# Nanobody mutations against a galectin, one candidate at a time

The target is a galectin from Mormyridae, and the binder is a nanobody; residues are numbered sequentially along each chain.

Target sequence: MNLTMTGMPLKATKQLKITAIPNLDARRFMISVGHQENATALIFDVRFNHQGDLRVIILNSLRNGSYSTEKREKHFLFQEAKEFEITITFNREEFHVKIPDDYPVSFPNCFGDDQYSFIQVFGDINIKSFNIE

Starting nanobody: QVQLQESGGGLVQAGGSLRLSCAASGQTDSINYMGWFRQAPGKEREFVALIRLRGPSTYYADSVQGRFTISRDNAETTVYLQMNSLKPEDTAVYYCAALWGGPGRGESYYDYWGQGTQVTVSS

The predicted pose of the binder on its target:
Amino acid sequence: MNLTMTGMPLKATKQLKITAIPNLDARRFMISVGHQENATALIFDVRFNHQGDLRVIILNSLRNGSYSTEKREKHFLFQEAKEFEITITFNREEFHVKIPDDYPVSFPNCFGDDQYSFIQVFGDINIKSFNIE
Amino acid sequence: QVQLQESGGGLVQAGGSLRLSCAASGQTDSINYMGWFRQAPGKEREFVALIRLRGPSTYYADSVQGRFTISRDNAETTVYLQMNSLKPEDTAVYYCAALWGGPGRGESYYDYWGQGTQVTVSS
């Protein structure tokens, strides 16, 4: 399932809330927050089973074809076929992602911006809601 | 649910040319980029070139800029890599790859891969 949102700014004063259900045989899904396809400040890449990665979350950024330093988060609380909610907030220094059971994951905001308006959700999920509030 | 099949590899003398093809099949409307990586013996797989399906953007590794050209057919299910002015250091297995997300060079972020085609450039 693919969703791209443009022109809906996520400001540092707001929250992005996504509820979705992973497919029964889900392998991977990803949430990207940035300015455009080649300028992504947050990649939130949830791998159930992808290229040797099993049940790990990969956080990174992408600028002009180059990835930054990858962060691997081992607290994998997503379950196939079970509805989840993710909440993404940030300031100029960090992104903060709450994953199931309100577990906090952080990643540097290397772009240092307080507003992003290009958001993508890809992969093996069905999106139930997408809300900036 | 996307399959990628490479063809066109072979043996060529330095200074020569080859053209690689990659045909995509399956749910191809779910991918936004197709391109090429290569892996020489004893080395890590490295990015070569990438093209946006349904858009004008192309991207090249510095080592191939000006010598290689990536293109696609009108149906946007086959991509080509025209390799000119080949050097022995271009010897590698060339892999087709496809991507949903942004145009990055890190192999672990790509969604689909072909089985590879050998290119050998003799001195």
């Amino acid at each position: 399932m693919n969703l791209t949102m443009t022109g809906m700014p996520l400001k540092a004063t707001k929250q992005l809330k996504i509820t979705a259900i992973p497919n029964l045989d889900a392998r991977r899904f990803m949430i990207s927050v940035g300015h455009q396809e080649n300028a992504t400040a947050l990649i939130f890449d949830v791998r159930f089973n992808h290229q040797g990665d099993l049940r790990v979350i990969i956080l990174n950024s992408l600028r002009n074809g180059s990835y930054s330093t990858e962060k691997r988060e081992k607290h994998f609380l997503f379950q196939e076929a079970k509805e989840f909610e993710i909440t993404i907030t940030f300031n100029r220094e960090e992104f903060h992602v709450k994953i199931p059971d309100d577990y906090p994951v952080s990643f540097p905001n290397c772009f240092g911006d307080d507003q992003y308006s290009f958001i993508q959700v890809f992969g093996d999920i069905n999106i139930k809601s997408f809300n900036i509030e | 649910q996307v399959q990628l099949q490479e063809s066109g590899g072979g043996l060529v003398q330095a200074g020569g040319s080859l053209r690689l093809s990659c045909a995509a099949s399956g749910q191809t409307d779910s991918i936004n980029y197709m391109g090429w990586f290569r892996q020489a013996p004893g080395k890590e797989r490295e990015f070569v070139a990438l093209i946006r399906l349904r858009g004008p953007s192309t991207y090249y590794a510095d080592s191939v800029q000006g010598r290689f050209t990536i293109s696609r057919d009108n149906a946007e299910t086959t991509v080509y890599l025209q390799m000119n002015s080949l050097k022995p250091e271009d010897t590698a297995v060339y892999y087709c790859a496809a991507l949903w997300g942004g145009p990055g060079r890190g192999e672990s972020y790509y969604d689909y891969w072909g089985q590879g085609t050998q290119v050998t450039v003799s001195s």

Every structure and binding effect discussed here was computed by structure-based prediction; none was measured.

## 1. Gly104→Ala + Tyr109→Arg

Binding to the target under Gly104→Ala + Tyr109→Arg was predicted to be badly impaired, so the starting design stayed the current lead. Both residues sit in CDR3. Tyr109 had packed on the target's Ile58 and Tyr67, hydrogen-bonded to Asn60 and Glu70, and made a backbone hydrogen bond to Arg28. Gly104 only grazed Leu62, Gly65 and Tyr67. The new pose was too uncertain to read contacts from. Arginine lacks tyrosine's aromatic ring, which probably hurt, though the pair can't be separated.

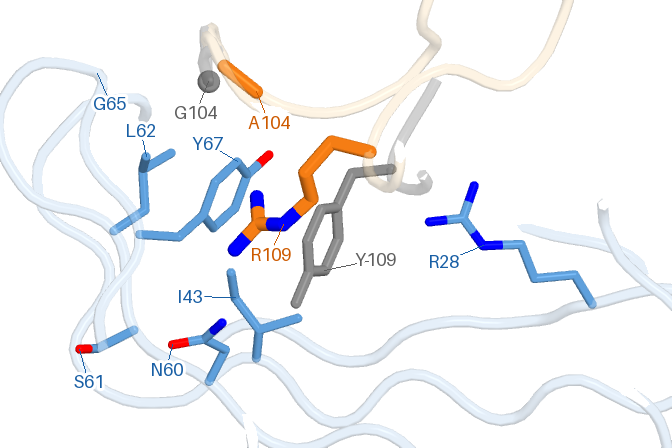
Close-up of Tyr109→Arg and Gly104→Ala near target residues Arg28, Asn60, Leu62 and Tyr67 (old side chain gray, new one orange, target blue), with the variant laid onto the earlier design's pose. The close-ups each come from a single predicted structure, whose polar contacts are dashed; the description keeps to bonds found in a majority of the models.

## 2. Tyr33→Phe + Gly104→Pro

Tyr33→Phe + Gly104→Pro appeared strongly detrimental to binding in the predictions, and neither mutation was kept. In the current lead, Tyr33 in CDR1 hydrogen-bonded to the target's Glu37, while Gly104 made only light contact. Phenylalanine has no hydroxyl, so it can't replace that side-chain hydrogen bond. Proline is also much more rigid than glycine. Either change could have contributed, but the model gave no dependable pose to decide between them.

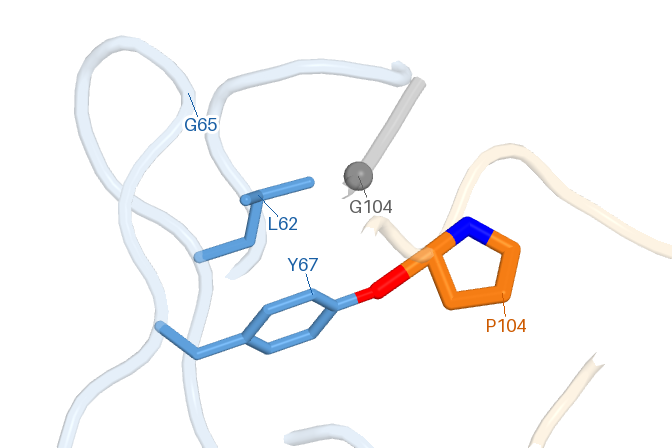
Close-up of Gly104→Pro with target residues Leu62, Gly65 and Tyr67.

## 3. Gly102→Gln + Ser108→Asp

Gly102→Gln + Ser108→Asp was a large predicted loss for binding, and the current lead stood. Gln102, in CDR3, actually gained contacts: a hydrogen bond to Ser32, packing on Thr40, Ile43 and Leu62, and a backbone hydrogen bond to Tyr67. But the pose shifted. Residue 108 lost its backbone hydrogen bonds to Arg47 and His50, Tyr109 lost Arg28 and Ile58, and Tyr110 lost His50. New contacts from Ser57 and Tyr59 to Glu37, and from Tyr59 to Asn38, apparently didn't make up for that.

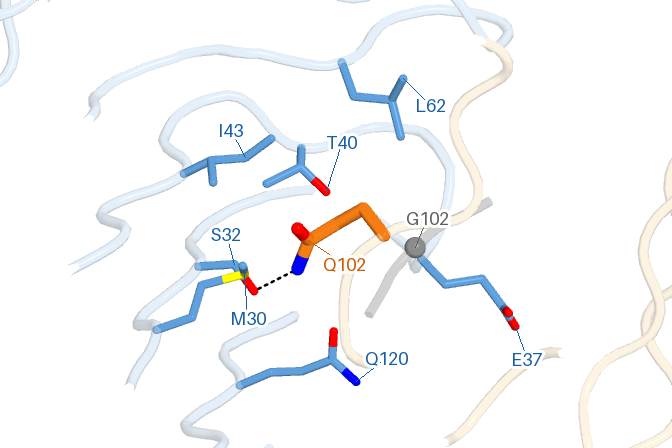
Close-up of Gly102→Gln with target residues Ser32, Thr40, Ile43 and Leu62.

## 4. Gly102→Pro + Tyr109→Leu

Binding to the target under Gly102→Pro + Tyr109→Leu was predicted to be impaired, so both mutations were dropped. The nanobody settled in a different pose, with Pro102 packed on Met30, Gln120 and Phe122. Leu109 touched Glu37, Leu62 and Tyr67 only lightly, in place of tyrosine's packing and hydrogen bonds. Leucine is greasy but has neither a ring nor a hydroxyl, a likely part of the loss.

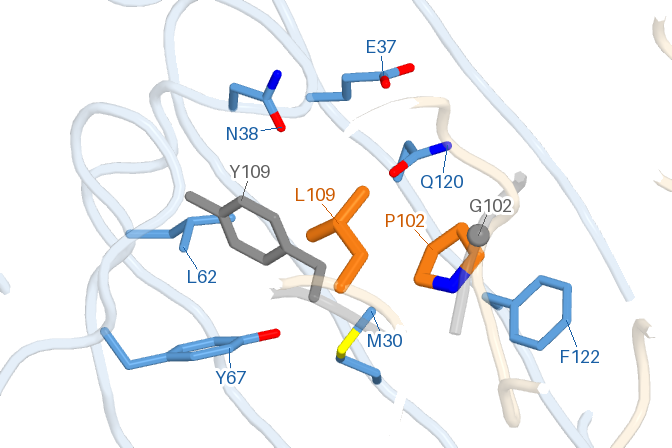
Close-up of Tyr109→Leu and Gly102→Pro with target residues Met30, Tyr67, Gln120 and Phe122, with the old binder laid onto the new pose.

## 5. Ser30→Asp + Arg52→Tyr + Asp111→Gly

Ser30→Asp + Arg52→Tyr + Asp111→Gly appeared strongly detrimental to predicted binding, leaving the current lead unchanged. Arg52 in CDR2 had formed a salt bridge with the target's Glu37, and Asp111 in CDR3 another with Arg28; Ser30 in CDR1 merely brushed Asn2. Tyrosine and glycine carry no charge, so neither salt bridge could survive. That is a plausible reason, but with no reliable pose the three effects stay tangled.

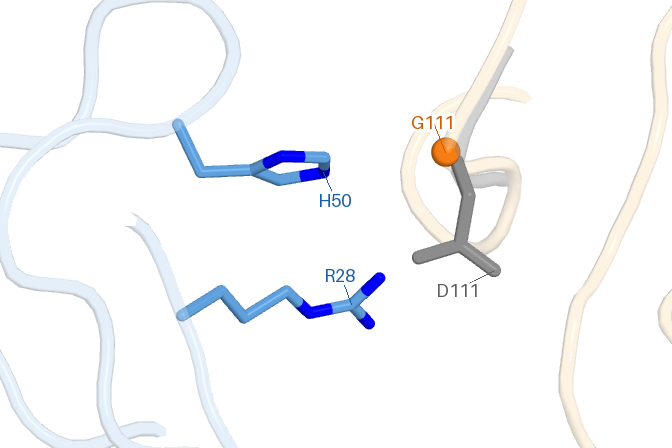
Close-up of Asp111→Gly with target residues Arg28 and His50, with the variant laid onto the earlier design's pose.

## 6. Tyr33→His + Arg105→His + Ser108→Ile

Tyr33→His + Arg105→His + Ser108→Ile was a large predicted loss for binding, and none of it was carried forward. His33 still hydrogen-bonded to Glu37, and His105 kept both its packing on Gly65 and the backbone-to-backbone hydrogen bond there. Ile108 held no steady contact, and in the shifted pose Tyr109 lost Arg28, Ile58 and Asn60. Asn32, Arg52 and Tyr59 picked up packing on Phe122, Glu37 and Asn38 respectively. The damage seems to lie around 108 and 109, not at the two histidines' own contacts.

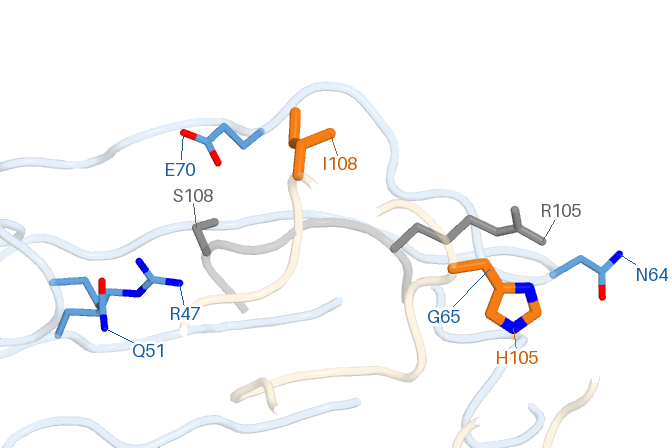
Close-up of Arg105→His and Ser108→Ile with target residues Arg47, Gln51, Gly65 and Glu70.

## 7. Gly102→Thr + Pro103→Leu + Tyr109→Asn

Binding to the target under Gly102→Thr + Pro103→Leu + Tyr109→Asn was predicted to be severely impaired, so the current lead remained. All three lie in CDR3. Pro103 had packed on Glu37 and Asn38, and Tyr109 had its broad set of contacts. Asparagine is polar but has no ring to pack on Ile58 and Tyr67, which may explain some of the loss. The model offered no trustworthy new contacts.

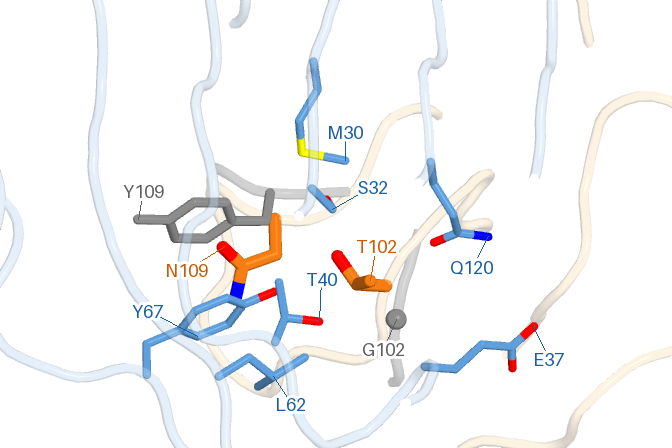
Close-up of Tyr109→Asn and Gly102→Thr with target residues Glu37, Thr40, Leu62 and Tyr67, with the variant laid onto the earlier design's pose.

## 8. Arg52→Lys + Tyr109→Phe

Arg52→Lys + Tyr109→Phe appeared strongly detrimental to binding in the predictions, and neither was adopted. These are conservative swaps: lysine keeps the positive charge opposite Glu37, and phenylalanine keeps the ring. What phenylalanine loses is the hydroxyl, and with it any side-chain hydrogen bond to Asn60 or Glu70. That may matter, but the pose was too unsure to confirm it.

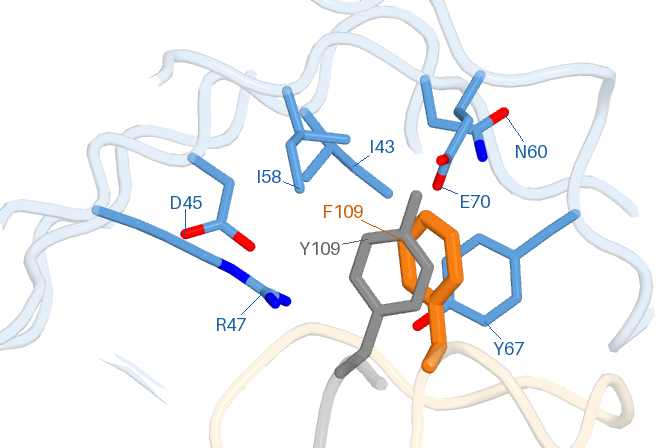
Close-up of Tyr109→Phe with target residues Ile58, Asn60, Tyr67 and Glu70.

## 9. Arg52→Asn + Tyr109→His

Arg52→Asn + Tyr109→His was predicted to be roughly binding-neutral; with no gain, the current lead stayed. Asn52 swapped the salt bridge with Glu37 for a hydrogen bond. His109 kept only its packing on Tyr67. The pose shifted, costing Ser108 its backbone hydrogen bonds to Arg47 and His50 and Tyr110 its bond to His50. Ser57 and Tyr59 gained hydrogen bonds to Glu37, and Asn32 packed on Phe122. Those gains may have offset the losses, so Tyr109's full contact set isn't strictly essential in every pose.

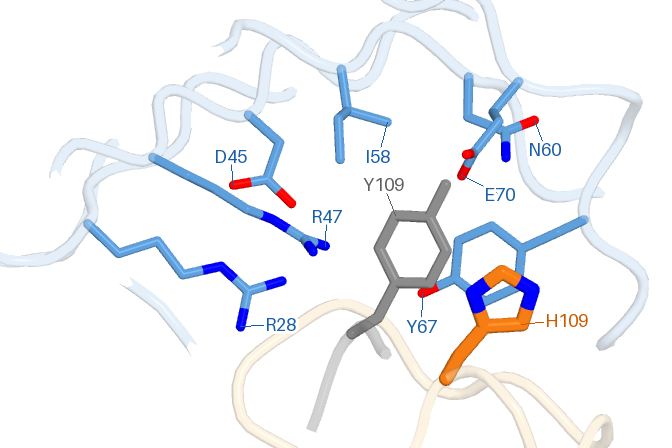
Close-up of Tyr109→His with target residues Arg28, Ile58, Asn60 and Tyr67.

## 10. Tyr33→Lys + Gly104→Ile + Asp111→Glu

Binding to the target under Tyr33→Lys + Gly104→Ile + Asp111→Glu was predicted to be badly impaired, and all three were discarded. Glutamate preserves the negative charge facing Arg28, so charge loss at 111 can't be the explanation. Isoleucine puts a bulky side chain where glycine had none, close to Leu62, Gly65 and Tyr67, and crowding is one possibility. No firm pose was available to test it.

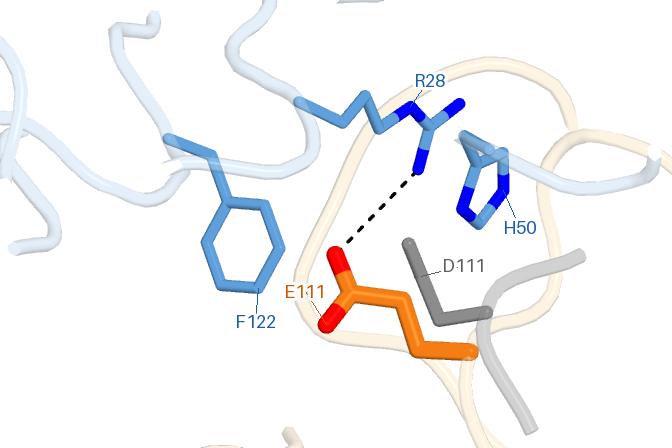
Close-up of Asp111→Glu with target residues Arg28, His50 and Phe122.

## 11. Gly106→Asp + Glu107→Gly

Gly106→Asp + Glu107→Gly appeared detrimental to predicted binding, so the current lead held. Asp106 now packed on Tyr67, which Gly106 had only skimmed, and residue 107 kept its faint contact with Gln51. The one recorded loss was Ser108's backbone hydrogen bond to His50. That is a modest change, and the contacts don't fully account for the drop.

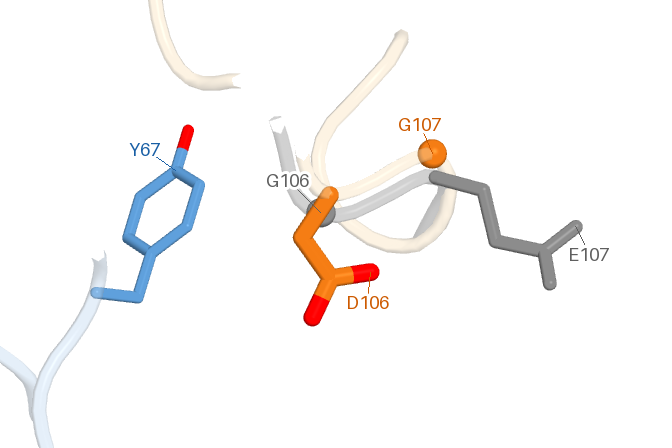
Close-up of Gly106→Asp and Glu107→Gly with target residue Tyr67.

## 12. Gly102→Asp + Gly106→Leu + Tyr110→Phe

Gly102→Asp + Gly106→Leu + Tyr110→Phe was a large predicted loss for binding, and nothing was kept. Tyr110 had used its backbone to hydrogen-bond to His50 and Gln51, so losing its hydroxyl wouldn't directly remove those bonds. The two glycines had made slight contacts at most. Adding side chains at both may have disturbed the loop, though no clear pose backs this up.

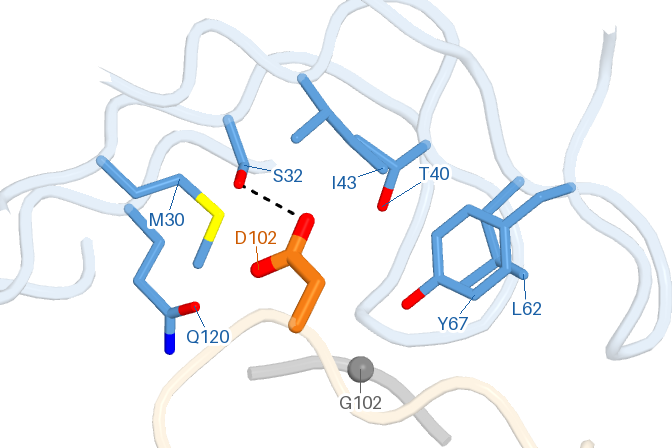
Close-up of Gly102→Asp with target residues Ser32, Thr40, Leu62 and Tyr67.

## 13. Gly104→Glu + Arg105→Lys + Tyr110→Ser

Binding to the target under Gly104→Glu + Arg105→Lys + Tyr110→Ser was predicted to be severely impaired, leaving the current lead in place. Lysine retains arginine's charge, and the hydrogen bonds of 105 and 110 came from the backbone. Glutamate, however, brings size and charge to a spot beside Leu62, Gly65 and Tyr67, a possible culprit. The unresolved pose leaves this open.

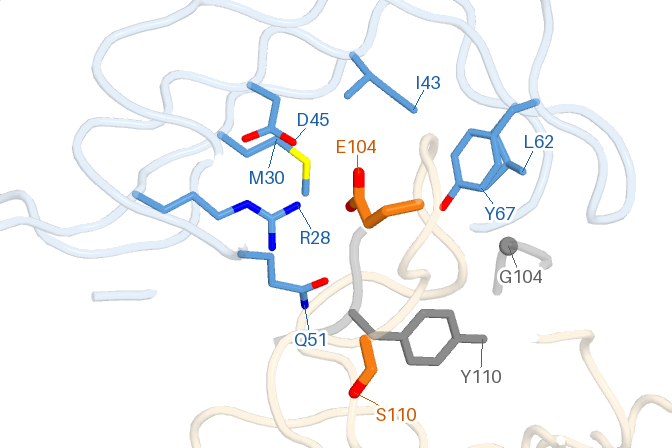
Close-up of Gly104→Glu and Tyr110→Ser with target residues Arg28, Gln51, Leu62 and Tyr67, with the variant laid onto the earlier design's pose.

## 14. Asn32→Lys + Gly102→Asp + Arg105→Asp

Asn32→Lys + Gly102→Asp + Arg105→Asp appeared strongly detrimental to binding in the predictions, and the current lead was unchanged. Asn32 in CDR1 had just touched Phe122, and Gly102 had lightly met Glu37, Leu62 and Tyr67. Asp102 would put a negative charge near the target's Glu37, which is probably unfavorable. Arg105's reversal of charge is a second suspect, and no solid pose separates them.

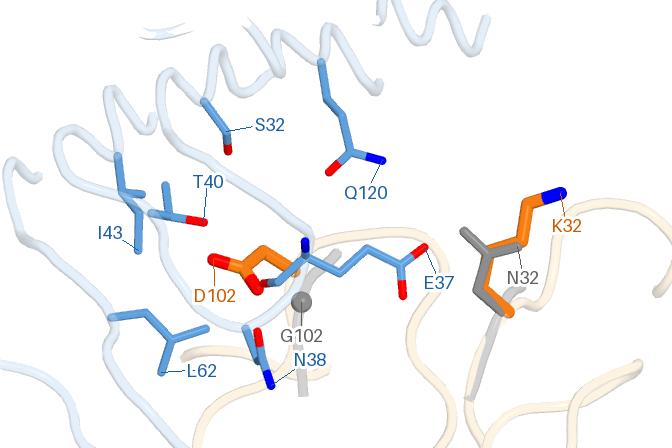
Close-up of Gly102→Asp and Asn32→Lys with target residues Ser32, Glu37, Leu62 and Gln120, with the variant laid onto the earlier design's pose.

## 15. Tyr59→Ser + Trp100→Phe

Tyr59→Ser + Trp100→Phe was a predicted gain for binding, and both mutations were carried into a new current lead. Tyr59 in CDR2 had only grazed Asn38, so serine gave up little. In CDR3, Phe100 kept packing on Phe122, dropped Gly123, and added a backbone hydrogen bond to Gln120. Phenylalanine is still aromatic, which probably preserved the main contact. Which mutation drove the gain is unknown.

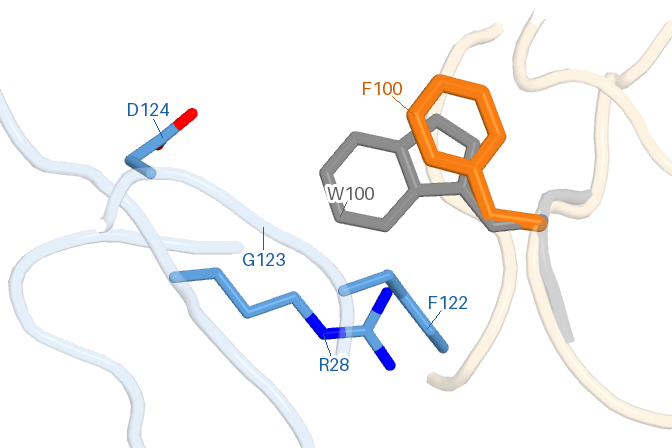
Close-up of Trp100→Phe with target residues Arg28, Phe122, Gly123 and Asp124.

## 16. Ser30→Asn + Pro103→Gly + Arg105→Phe

Binding to the target under Ser30→Asn + Pro103→Gly + Arg105→Phe was predicted to be badly impaired, so the lead from candidate 15 stood. There, Ser30 packed on Asn2, Pro103 on Glu37 and Asn38, and Arg105 held its backbone-to-backbone hydrogen bond with Gly65. Glycine has no side chain to replace proline's packing, a likely cost, but the pose couldn't be trusted.

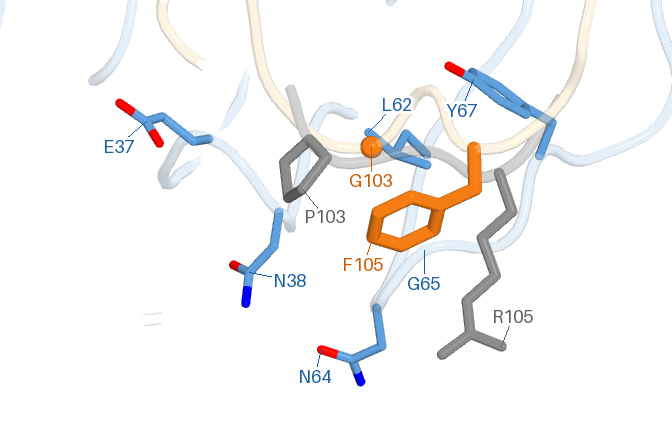
Close-up of Arg105→Phe and Pro103→Gly with target residues Glu37, Asn38, Gly65 and Tyr67, with the variant laid onto the earlier design's pose.

## 17. Ser30→Asn + Gly106→Ser + Ser108→Thr

Ser30→Asn + Gly106→Ser + Ser108→Thr appeared strongly detrimental to predicted binding, and none was kept. Locally it looked fine: Asn30 added a backbone hydrogen bond to Asn2, Ser106 packed on Tyr67, and Thr108 made backbone hydrogen bonds to both Arg47 and His50. The only listed loss was Tyr109's packing on Ile58. The contacts don't explain so large a drop.

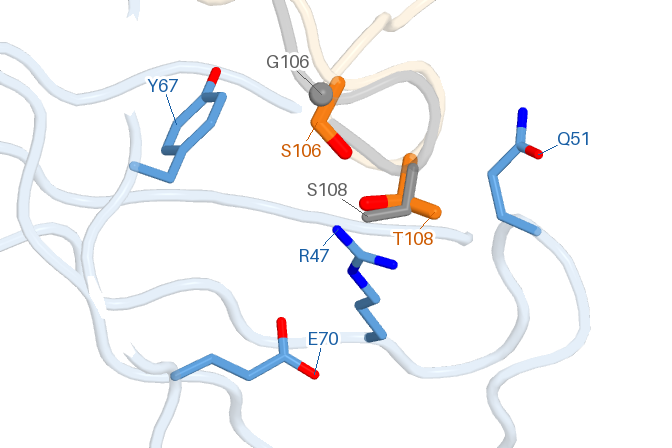
Close-up of Ser108→Thr and Gly106→Ser with target residues Arg47, Gln51, Tyr67 and Glu70.

## 18. Phe100→Trp + Ser108→Asp + Asp111→Asn

Phe100→Trp + Ser108→Asp + Asp111→Asn was a predicted gain for binding, and all three were adopted. Trp100 returned, packing on Arg28, Phe122 and Gly123. Asp108 kept the backbone hydrogen bond to Arg47, where its negative charge may also suit the arginine. Asn111 gave up the salt bridge with Arg28 for light contact. Tyr33 gained packing on Glu37, and Arg105 on Gly65. The three effects can't be separated.

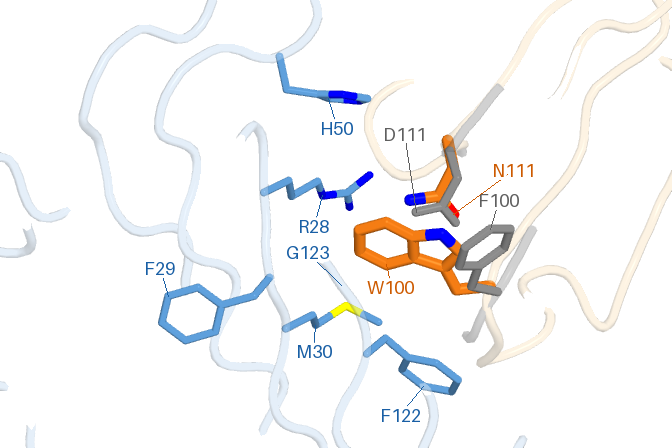
Close-up of Phe100→Trp and Asp111→Asn with target residues Arg28, His50, Phe122 and Gly123.

This candidate was the best overall, with predicted binding far better than the starting design's. It differs from the start by Tyr59→Ser, Ser108→Asp and Asp111→Asn.

Final nanobody: QVQLQESGGGLVQAGGSLRLSCAASGQTDSINYMGWFRQAPGKEREFVALIRLRGPSTSYADSVQGRFTISRDNAETTVYLQMNSLKPEDTAVYYCAALWGGPGRGEDYYNYWGQGTQVTVSS

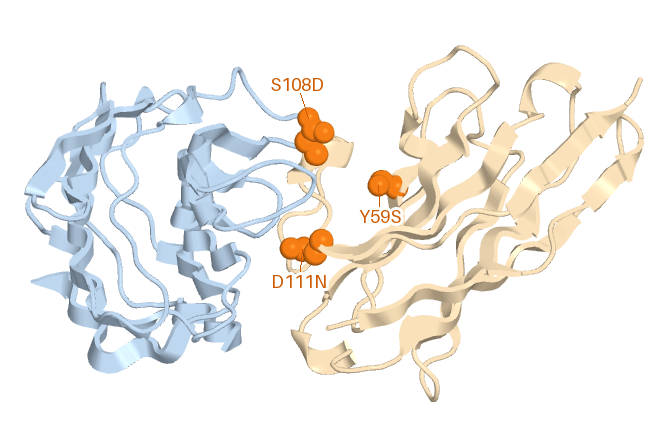
The whole final complex, with the target pale blue, the binder pale orange, and side chains that differ from the start shown as orange spheres.

## What this target wants from a binder

The predictions favor an aromatic residue at 100 against Phe122: tryptophan and phenylalanine both appeared in leads. They also favor tyrosine at 109, which combines a ring for Ile58 and Tyr67 with hydrogen bonds to Asn60 and Glu70. Arginine, leucine, asparagine and phenylalanine there all came with losses, and histidine only broke even, always alongside other mutations.

Near Glu37, the best design pairs Tyr33 with a positively charged Arg52. Asparagine at 52 was tolerated in one shifted pose, while lysine appeared in a poor candidate. Pro103 adds packing on Glu37 and Asn38, and both of its replacements came in losing combinations.

Keep the CDR3 backbone hydrogen bonds to Arg28, Arg47, His50, Gln51 and Gly65. Aspartate at 108 worked in the final pose but not alongside Gln102, so its value depends on context. The salt bridge from 111 to Arg28 seems dispensable, given Asn111 in the best design.

Be wary of filling Gly102, Gly104 or Gly106: every candidate that did so was predicted to bind worse, though none tested a glycine alone.